Variants of a minibinder against a Chloroflexota VOC family protein

The target was a VOC family protein from Chloroflexota: MPKVVHFELPFDDAERANRFYADVFGWQLSKWDGPEEYYLQNTGGDDEPYGIGGALISRGAAVNSGGTLVVINVDDLDAYVAKVTAAGCEIVTPRTPIPGVGHFANFRDTEGNVVGMFMDDDNAA

The starting minibinder had 66 residues: MKTETYTLYTDDGYRFVYQISYPDDPDDDDTIYWRPVLAFDENGNGVFAISKKSKNKADVTFKFLQ

Modelled complex:
Amino acid sequence: MPKVVHFELPFDDAERANRFYADVFGWQLSKWDGPEEYYLQNTGGDDEPYGIGGALISRGAAVNSGGTLVVINVDDLDAYVAKVTAAGCEIVTPRTPIPGVGHFANFRDTEGNVVGMFMDDDNAA
Amino acid sequence: MKTETYTLYTDDGYRFVYQISYPDDPDDDDTIYWRPVLAFDENGNGVFAISKKSKNKADVTFKFLQ
């Protein structure tokens, strides 16, 4: 069944956002090793059965025009693109392969949020 | 922590950044391997991100890196 497997929260001030999530929720954010201001939330321990991975991202670089992103894992991306389109929603990014990983597509839901969909496929080209 | 990074440019204009982050103690039962992948368009805008985590390194290792 489809479920959320990733999230991104935008920030305007990296130090302020990192400090807030560390102080309030104990997050141990790790800076992405690249030019982007992207901070990964690490999860640890066997006692996190419901945790999902995510990140804090600069609002200027965020895929959802500075809004929160969630990514839903699906088993048949074409079928869900058809369902989303039939519901009257816009496909913002069409089905796109991520070589060796899978396929994604982004849509704008009925409320104006951009949401990602991802299908695993080790053979994506 | 150690990180392996690979960048792939595709004909349709995306830049995919693949990373595997290794914890300091891979033999610890609490060790988690992370496999973030980011997609950027030709202008440097982020268009997608996904991460996978697992206690098994093989679950997060990219096929083209094996």

All structures and mutation effects described here were computed predictions, not measurements.

1. Mutating binder Thr10 to Val and Phe64 to Ile gave a predicted loss against the starting design, which remained the incumbent. Thr10, on the first strand, had only grazed target Pro99, while Phe64, in a loop, had brushed target Pro99 and Gly100. The variant could not be placed on the target with confidence, and such light contacts did not explain why.

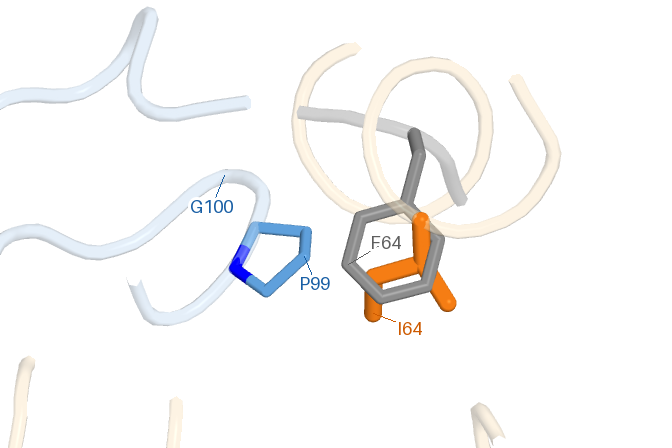
Binder Phe64 (old side chain, gray) to Ile (new side chain, orange), beside target Pro99 and Gly100 (blue). The close-ups each come from a single predicted structure, whose polar contacts are dashed; only those that persist from model to model count as bonds in the text.

2. Gln19 to His, on the binder's second strand, left the prediction essentially unchanged. Either side chain lay against target Trp32, and binder Thr5 also picked up a contact with that tryptophan. The imidazole apparently offered little that the amide had not, and Gln19 stayed.

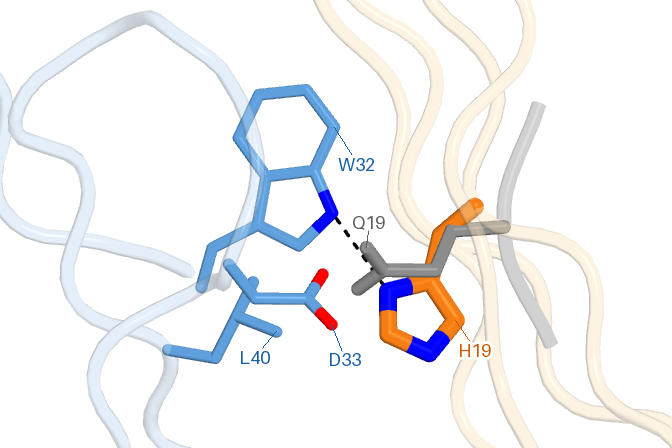
Binder Gln19 to His, with target Trp32, Asp33 and Leu40.

3. Together, binder Tyr14 to Trp and Pro36 to Tyr produced a large predicted gain, and both entered the incumbent. On the second strand, Trp14 kept the contact with target Thr96 and extended to Phe104. On the third, Pro36 had rested on target Trp32 and Leu40. Its replacement lay against target His6 and Leu40 and hydrogen bonded to Asn42 and to the backbone of Gln41 and Gly54. Tyrosine has reach and a hydroxyl that proline lacks, and it generally suits a strand better. Both larger rings plausibly filled unused space, but neither mutation was tested alone.

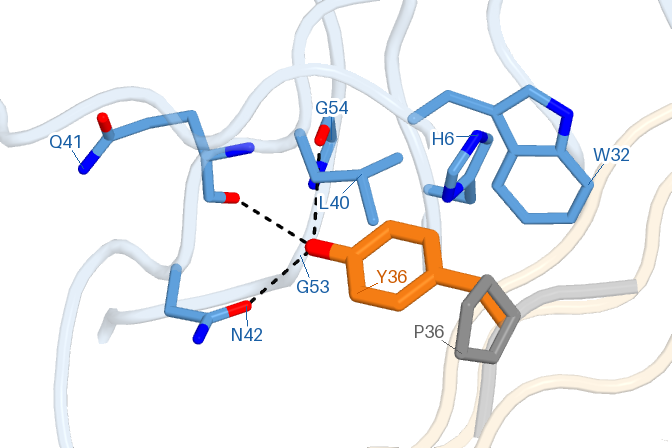
Binder Pro36 to Tyr, with target residues including His6, Leu40, Gln41, Asn42 and Gly54.

4. A predicted loss followed binder Asp41 to Glu and Ser51 to Arg, so neither was kept. Loop position 41 had no lasting target contact in either form. Ser51, on the fourth strand, had hydrogen bonded to target His6 and the backbone of Gly53. Arginine exchanged those bonds for a salt bridge to target Asp46, the binder shifted, and its Tyr36 lost contact with target His6. The long side chain may not have fitted where serine had sat so close to the target backbone.

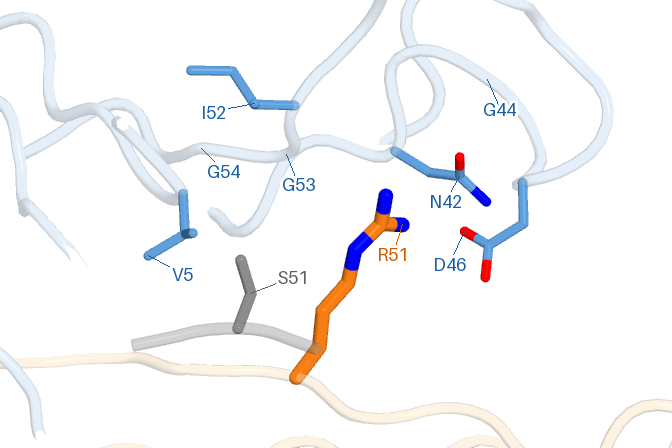
Binder Ser51 to Arg, with target residues including Asn42, Asp46 and Gly53.

5. Phe16 to Leu, on the binder's second strand, came out as a predicted loss and was dropped. Phenylalanine had covered target Ile98 and Pro99, whereas leucine reached only the proline. Since both side chains are hydrophobic, the difference probably lay in the ring's broader surface, which could span the two target residues.

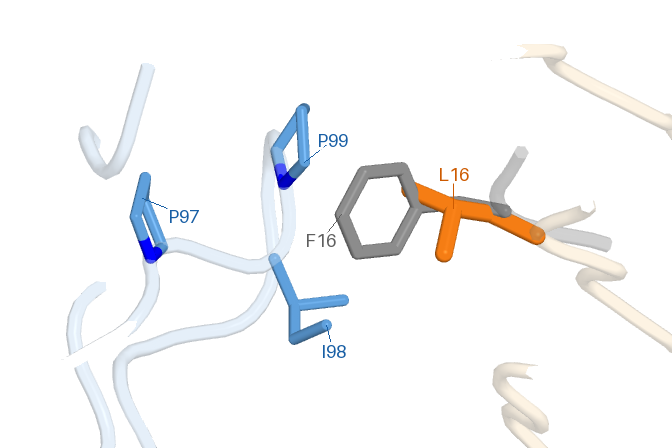
Binder Phe16 to Leu, beside target Pro97, Ile98 and Pro99.

6. Changing Phe48 to Val, on the binder's fourth strand, led to a predicted loss. The phenyl ring had sat within a hydrophobic cluster formed by target Val71, Ile98, Phe104 and Phe118, of which valine touched only Phe104. Valine is comfortable in a strand, but it seemed too short to fill this site. The incumbent kept Phe48.

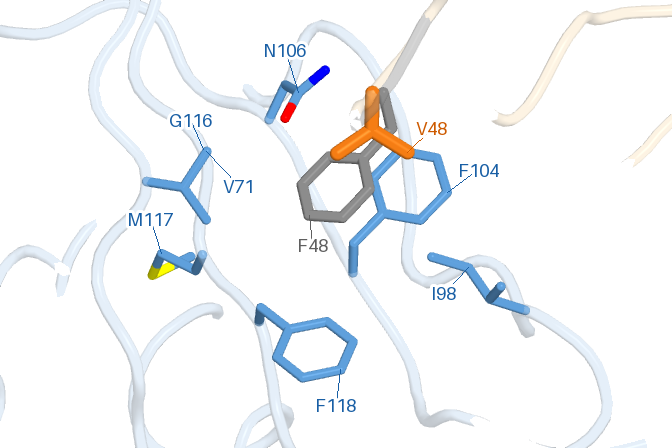
Binder Phe48 to Val, among target residues including Val71, Ile98, Phe104 and Phe118.

7. The variant with binder Ser51 to Tyr and Ser54 to Leu showed a large predicted loss and was discarded. Tyr51 retained the backbone hydrogen bond to target His6 and leaned on Asn42 and Gly53, but it lost serine's other bonds to target His6 and Gly53. Position 54, further along the fourth strand, made no persistent contact before or after. As with arginine, bulk at 51 was the likelier problem, although an effect of Leu54 on the binder's fold could not be excluded.

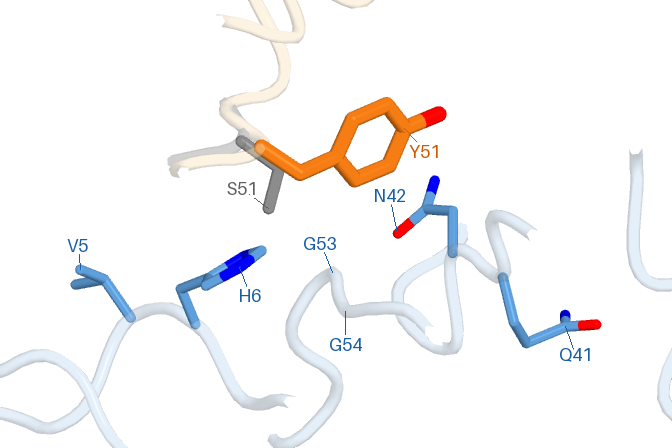
Binder Ser51 to Tyr, with target residues including His6, Asn42 and Gly53.

8. Ile50 to Lys and Lys53 to Ser, both on the binder's fourth strand, brought a predicted loss. Lys50 still met target Phe118 and added Val5, but it placed a charge beside nonpolar side chains. Ser53 gave up lysine's hydrogen bond to the backbone of target Gly44 and scarcely reached that loop. Either cost could have accounted for the result, and the incumbent stood.

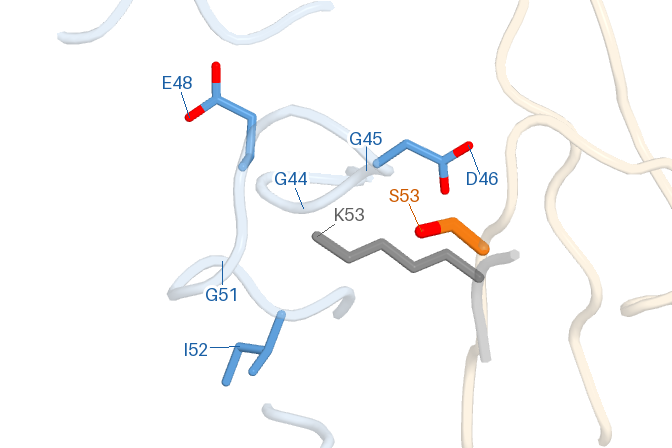
Binder Lys53 to Ser, near target residues including Gly44, Gly45 and Asp46.

9. Phe62 to Pro, in a binder loop, yielded a predicted gain and was carried forward. In the incumbent, Phe62 had no consistent partner on the target, whereas proline settled against target Gly100. Elsewhere, binder Ile50 gained a contact with target Val71, and binder Lys52 formed a salt bridge to target Asp120. Proline restricts the backbone, so it may have steadied the loop in a shape that fitted against the glycine.

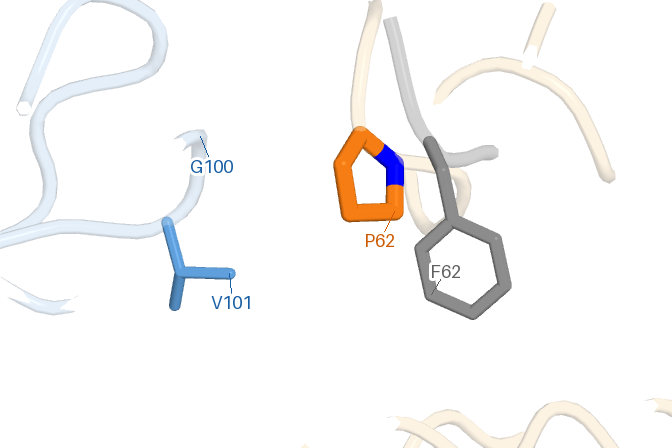
Binder Phe62 to Pro, beside target Gly100 and Val101.

10. Pairing binder Tyr18 to Ile with Arg35 to Pro caused a large predicted loss, and neither was retained. Tyr18, on the second strand, had contacted target Ile98 and Val101 while hydrogen bonding to the backbone of Pro99. Isoleucine merely skimmed target Val101. Pro35 lost arginine's contact with that same valine and removed a backbone NH from the binder's third strand. Lost packing and a disturbed sheet were both plausible causes, and this variant could not separate them.

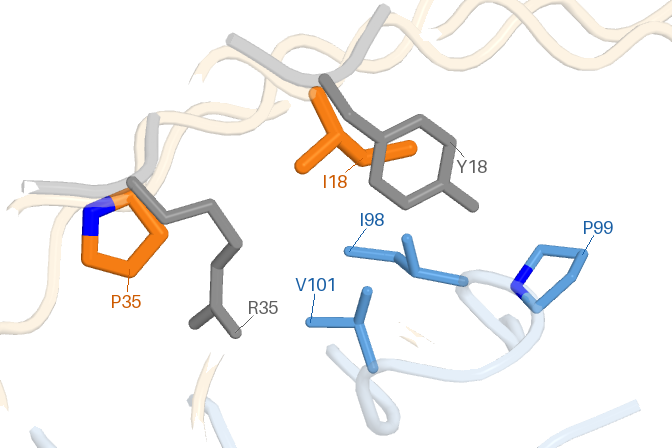
Binder Tyr18 to Ile and Arg35 to Pro, with target Ile98, Pro99 and Val101.

11. With binder Gln19 to Tyr, the prediction was level with the incumbent. Tyrosine kept the contact with target Trp32 and added Leu40, but it forfeited a hydrogen bond that glutamine was by then making to the backbone of target Asp33. The two effects may have cancelled, and the mutation was not adopted.

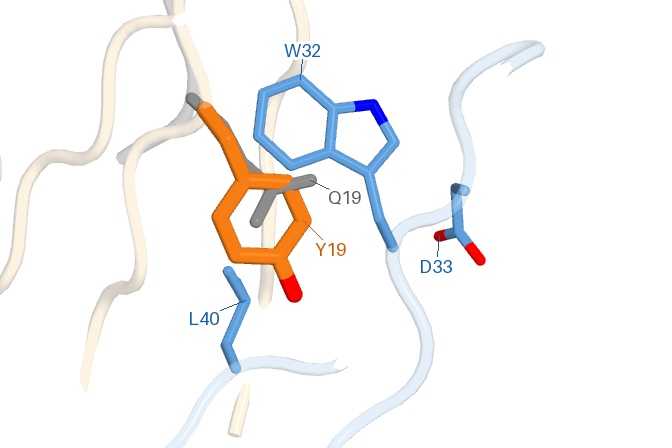
Binder Gln19 to Tyr, with target Trp32, Asp33 and Leu40.

12. Val17 to Ile, on the binder's second strand, was predicted to be neutral. Both branched side chains rested on target Trp32, so the extra carbon found no new partner. Binder Tyr36 gained a contact with that tryptophan, while binder Lys53 lost its hold on target Gly45. Val17 remained in place.

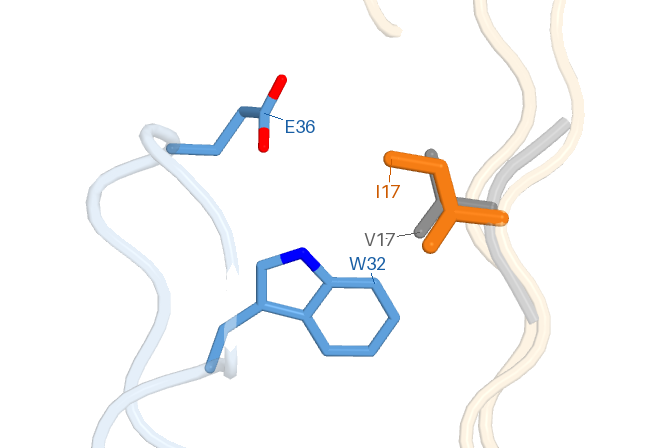
Binder Val17 to Ile, beside target Trp32 and Glu36.

13. Neither a clear predicted gain nor a loss came from binder Tyr36 to Trp. The indole lay against target His6, Leu40, Gln41, Gly53 and Gly54 without reproducing tyrosine's hydrogen bonds. This suggested that those bonds were dispensable if a large aromatic side chain covered enough of the site. The incumbent retained Tyr36.

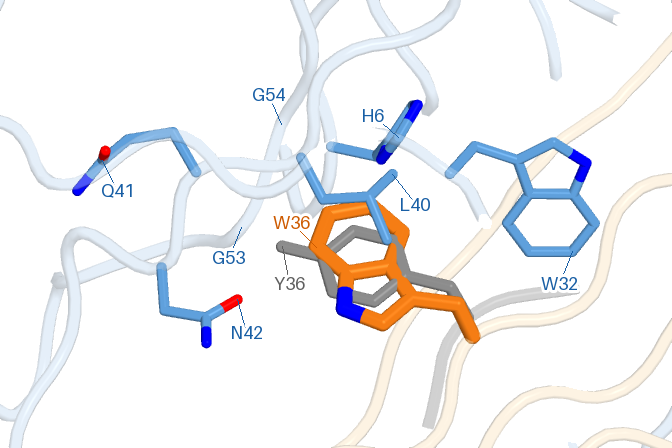
Binder Tyr36 to Trp, with target residues including His6, Leu40, Gln41, Gly53 and Gly54.

14. Binder Thr3 to Met and Gln19 to Ile gave a predicted gain, making this variant the incumbent. On the first strand, Thr3 had made only glancing contact with target Asp33, but methionine stretched across target Ser30, Lys31, Trp32 and Leu40. Ile19 stayed on target Trp32 and lost the bond to Asp33. Binder Thr5 and Ser21 also gained hydrogen bonds, to target Trp32 and Asn42 respectively. The wider reach of Met3 was an appealing explanation, given that earlier mutations at 19 had been neutral, but its share was never isolated.

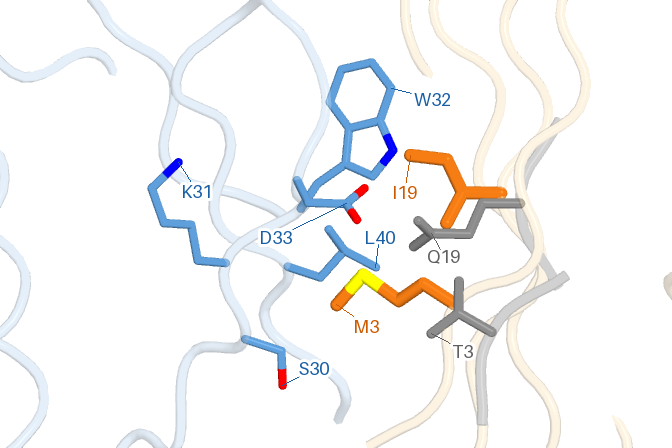
Binder Thr3 to Met and Gln19 to Ile, with target Ser30, Lys31, Trp32, Asp33 and Leu40.

15. Binder Met1 to His and Phe16 to Tyr made no appreciable difference to the prediction and were set aside. Either residue at the N terminus only brushed target Ser30 and Asn42. Tyr16 preserved the contacts with target Ile98 and Pro99 and added a hydrogen bond to the backbone of Pro97. Taken with the leucine variant, this pointed to the ring as the useful feature at 16, with no evident benefit from a hydroxyl.

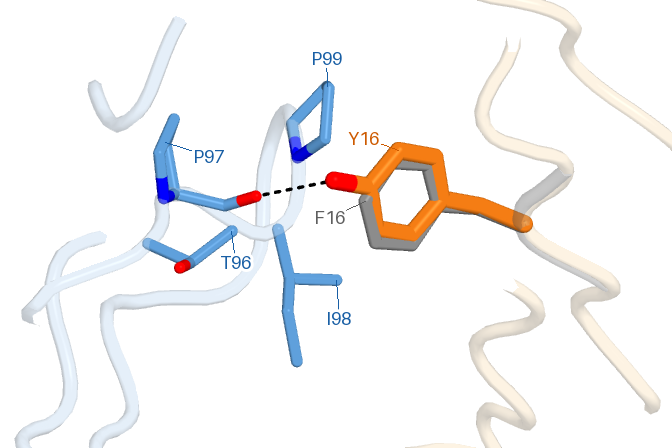
Binder Phe16 to Tyr, beside target Thr96, Pro97, Ile98 and Pro99.

16. For binder Met3 to Phe combined with Phe48 to Ser, the result was a predicted loss, and the incumbent held. Phe3 kept all of methionine's partners and added target Asp33. Ser48, however, touched only target Phe104, abandoning Val71, Ile98, Gly116 and Phe118. Because valine alone at 48 had given a similar pattern, the vacated hydrophobic site was the probable cause, and the effect of Phe3 remained unknown.

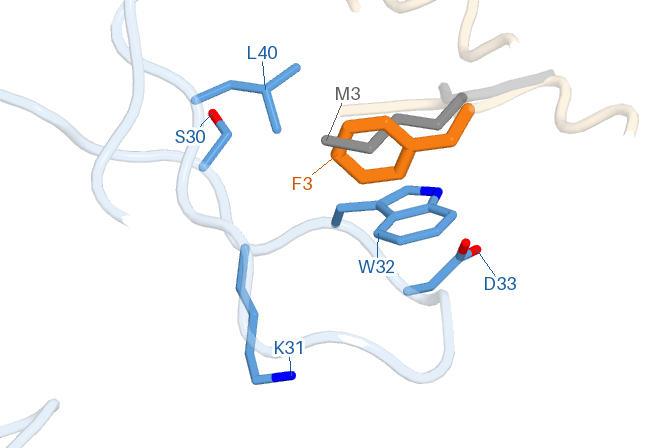
Binder Met3 to Phe, with target Ser30, Lys31, Trp32, Asp33 and Leu40.

17. Lys55 to Arg, in a binder loop, left the predicted outcome about where it had been. Both residues formed a salt bridge with target Asp46, although only lysine also made packing contact with it. Either positive side chain appeared adequate, and Lys55 was kept.

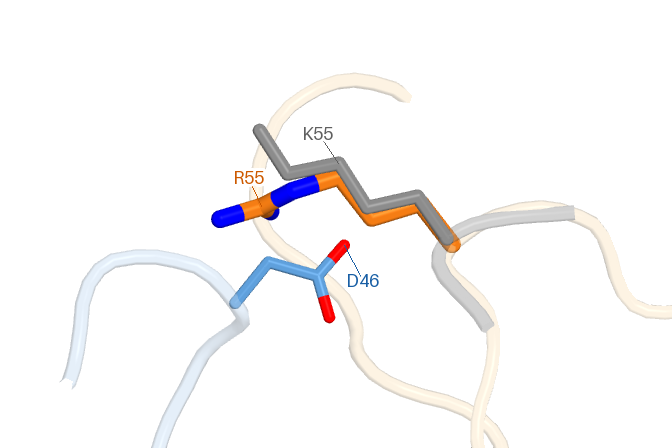
Binder Lys55 to Arg, beside target Asp46.

The best design overall was variant 14, which carried Thr3 to Met, Tyr14 to Trp, Gln19 to Ile, Pro36 to Tyr and Phe62 to Pro. It showed a large predicted gain over the start and had a confidently modelled interface.

Its sequence was: MKMETYTLYTDDGWRFVYIISYPDDPDDDDTIYWRYVLAFDENGNGVFAISKKSKNKADVTPKFLQ

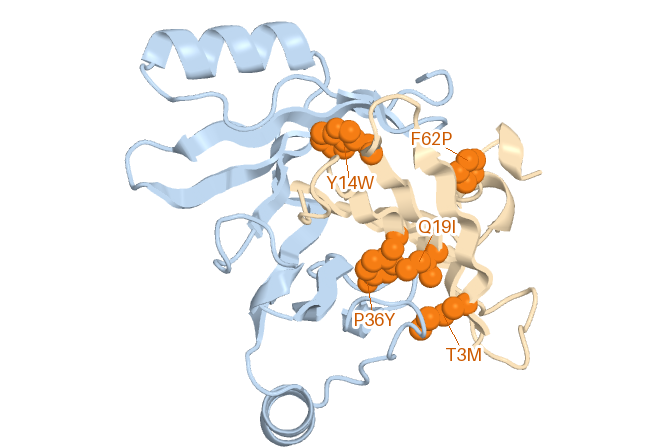
The whole final complex, with the target in pale blue, the binder in pale orange and the side chains that differ from the start as orange spheres.

Against this target, the predictions favored binder strands that presented large aromatic side chains to two regions. At the hydrophobic surface around target Ile98 and Phe104, single mutations supported binder Phe48 and a ring at 16, while paired mutations were consistent with keeping binder Trp14, Tyr18 and a nonpolar Ile50. Beside target His6 and Leu40, either Tyr or Trp served at binder position 36.

Around that core, the favored design had Met3 and Ile19 against target Trp32, a small hydrogen-bonding Ser51 at target His6, a Lys53 long enough to reach the target's Gly44 and Gly45 loop, and Pro62 against target Gly100. There was latitude at binder position 19, and also between Val and Ile at 17 and between Lys and Arg at 55.

The predictions argued most directly against shrinking binder residues 16 or 48. With the caution due to paired mutations, they also disfavored bulk at 51, lysine at 50 with serine at 53, isoleucine at 18 with proline at 35, and valine at 10 with isoleucine at 64. An extra hydrogen bond or salt bridge did not guarantee a predicted gain, and matching side chain size to each site appeared to be the better guide.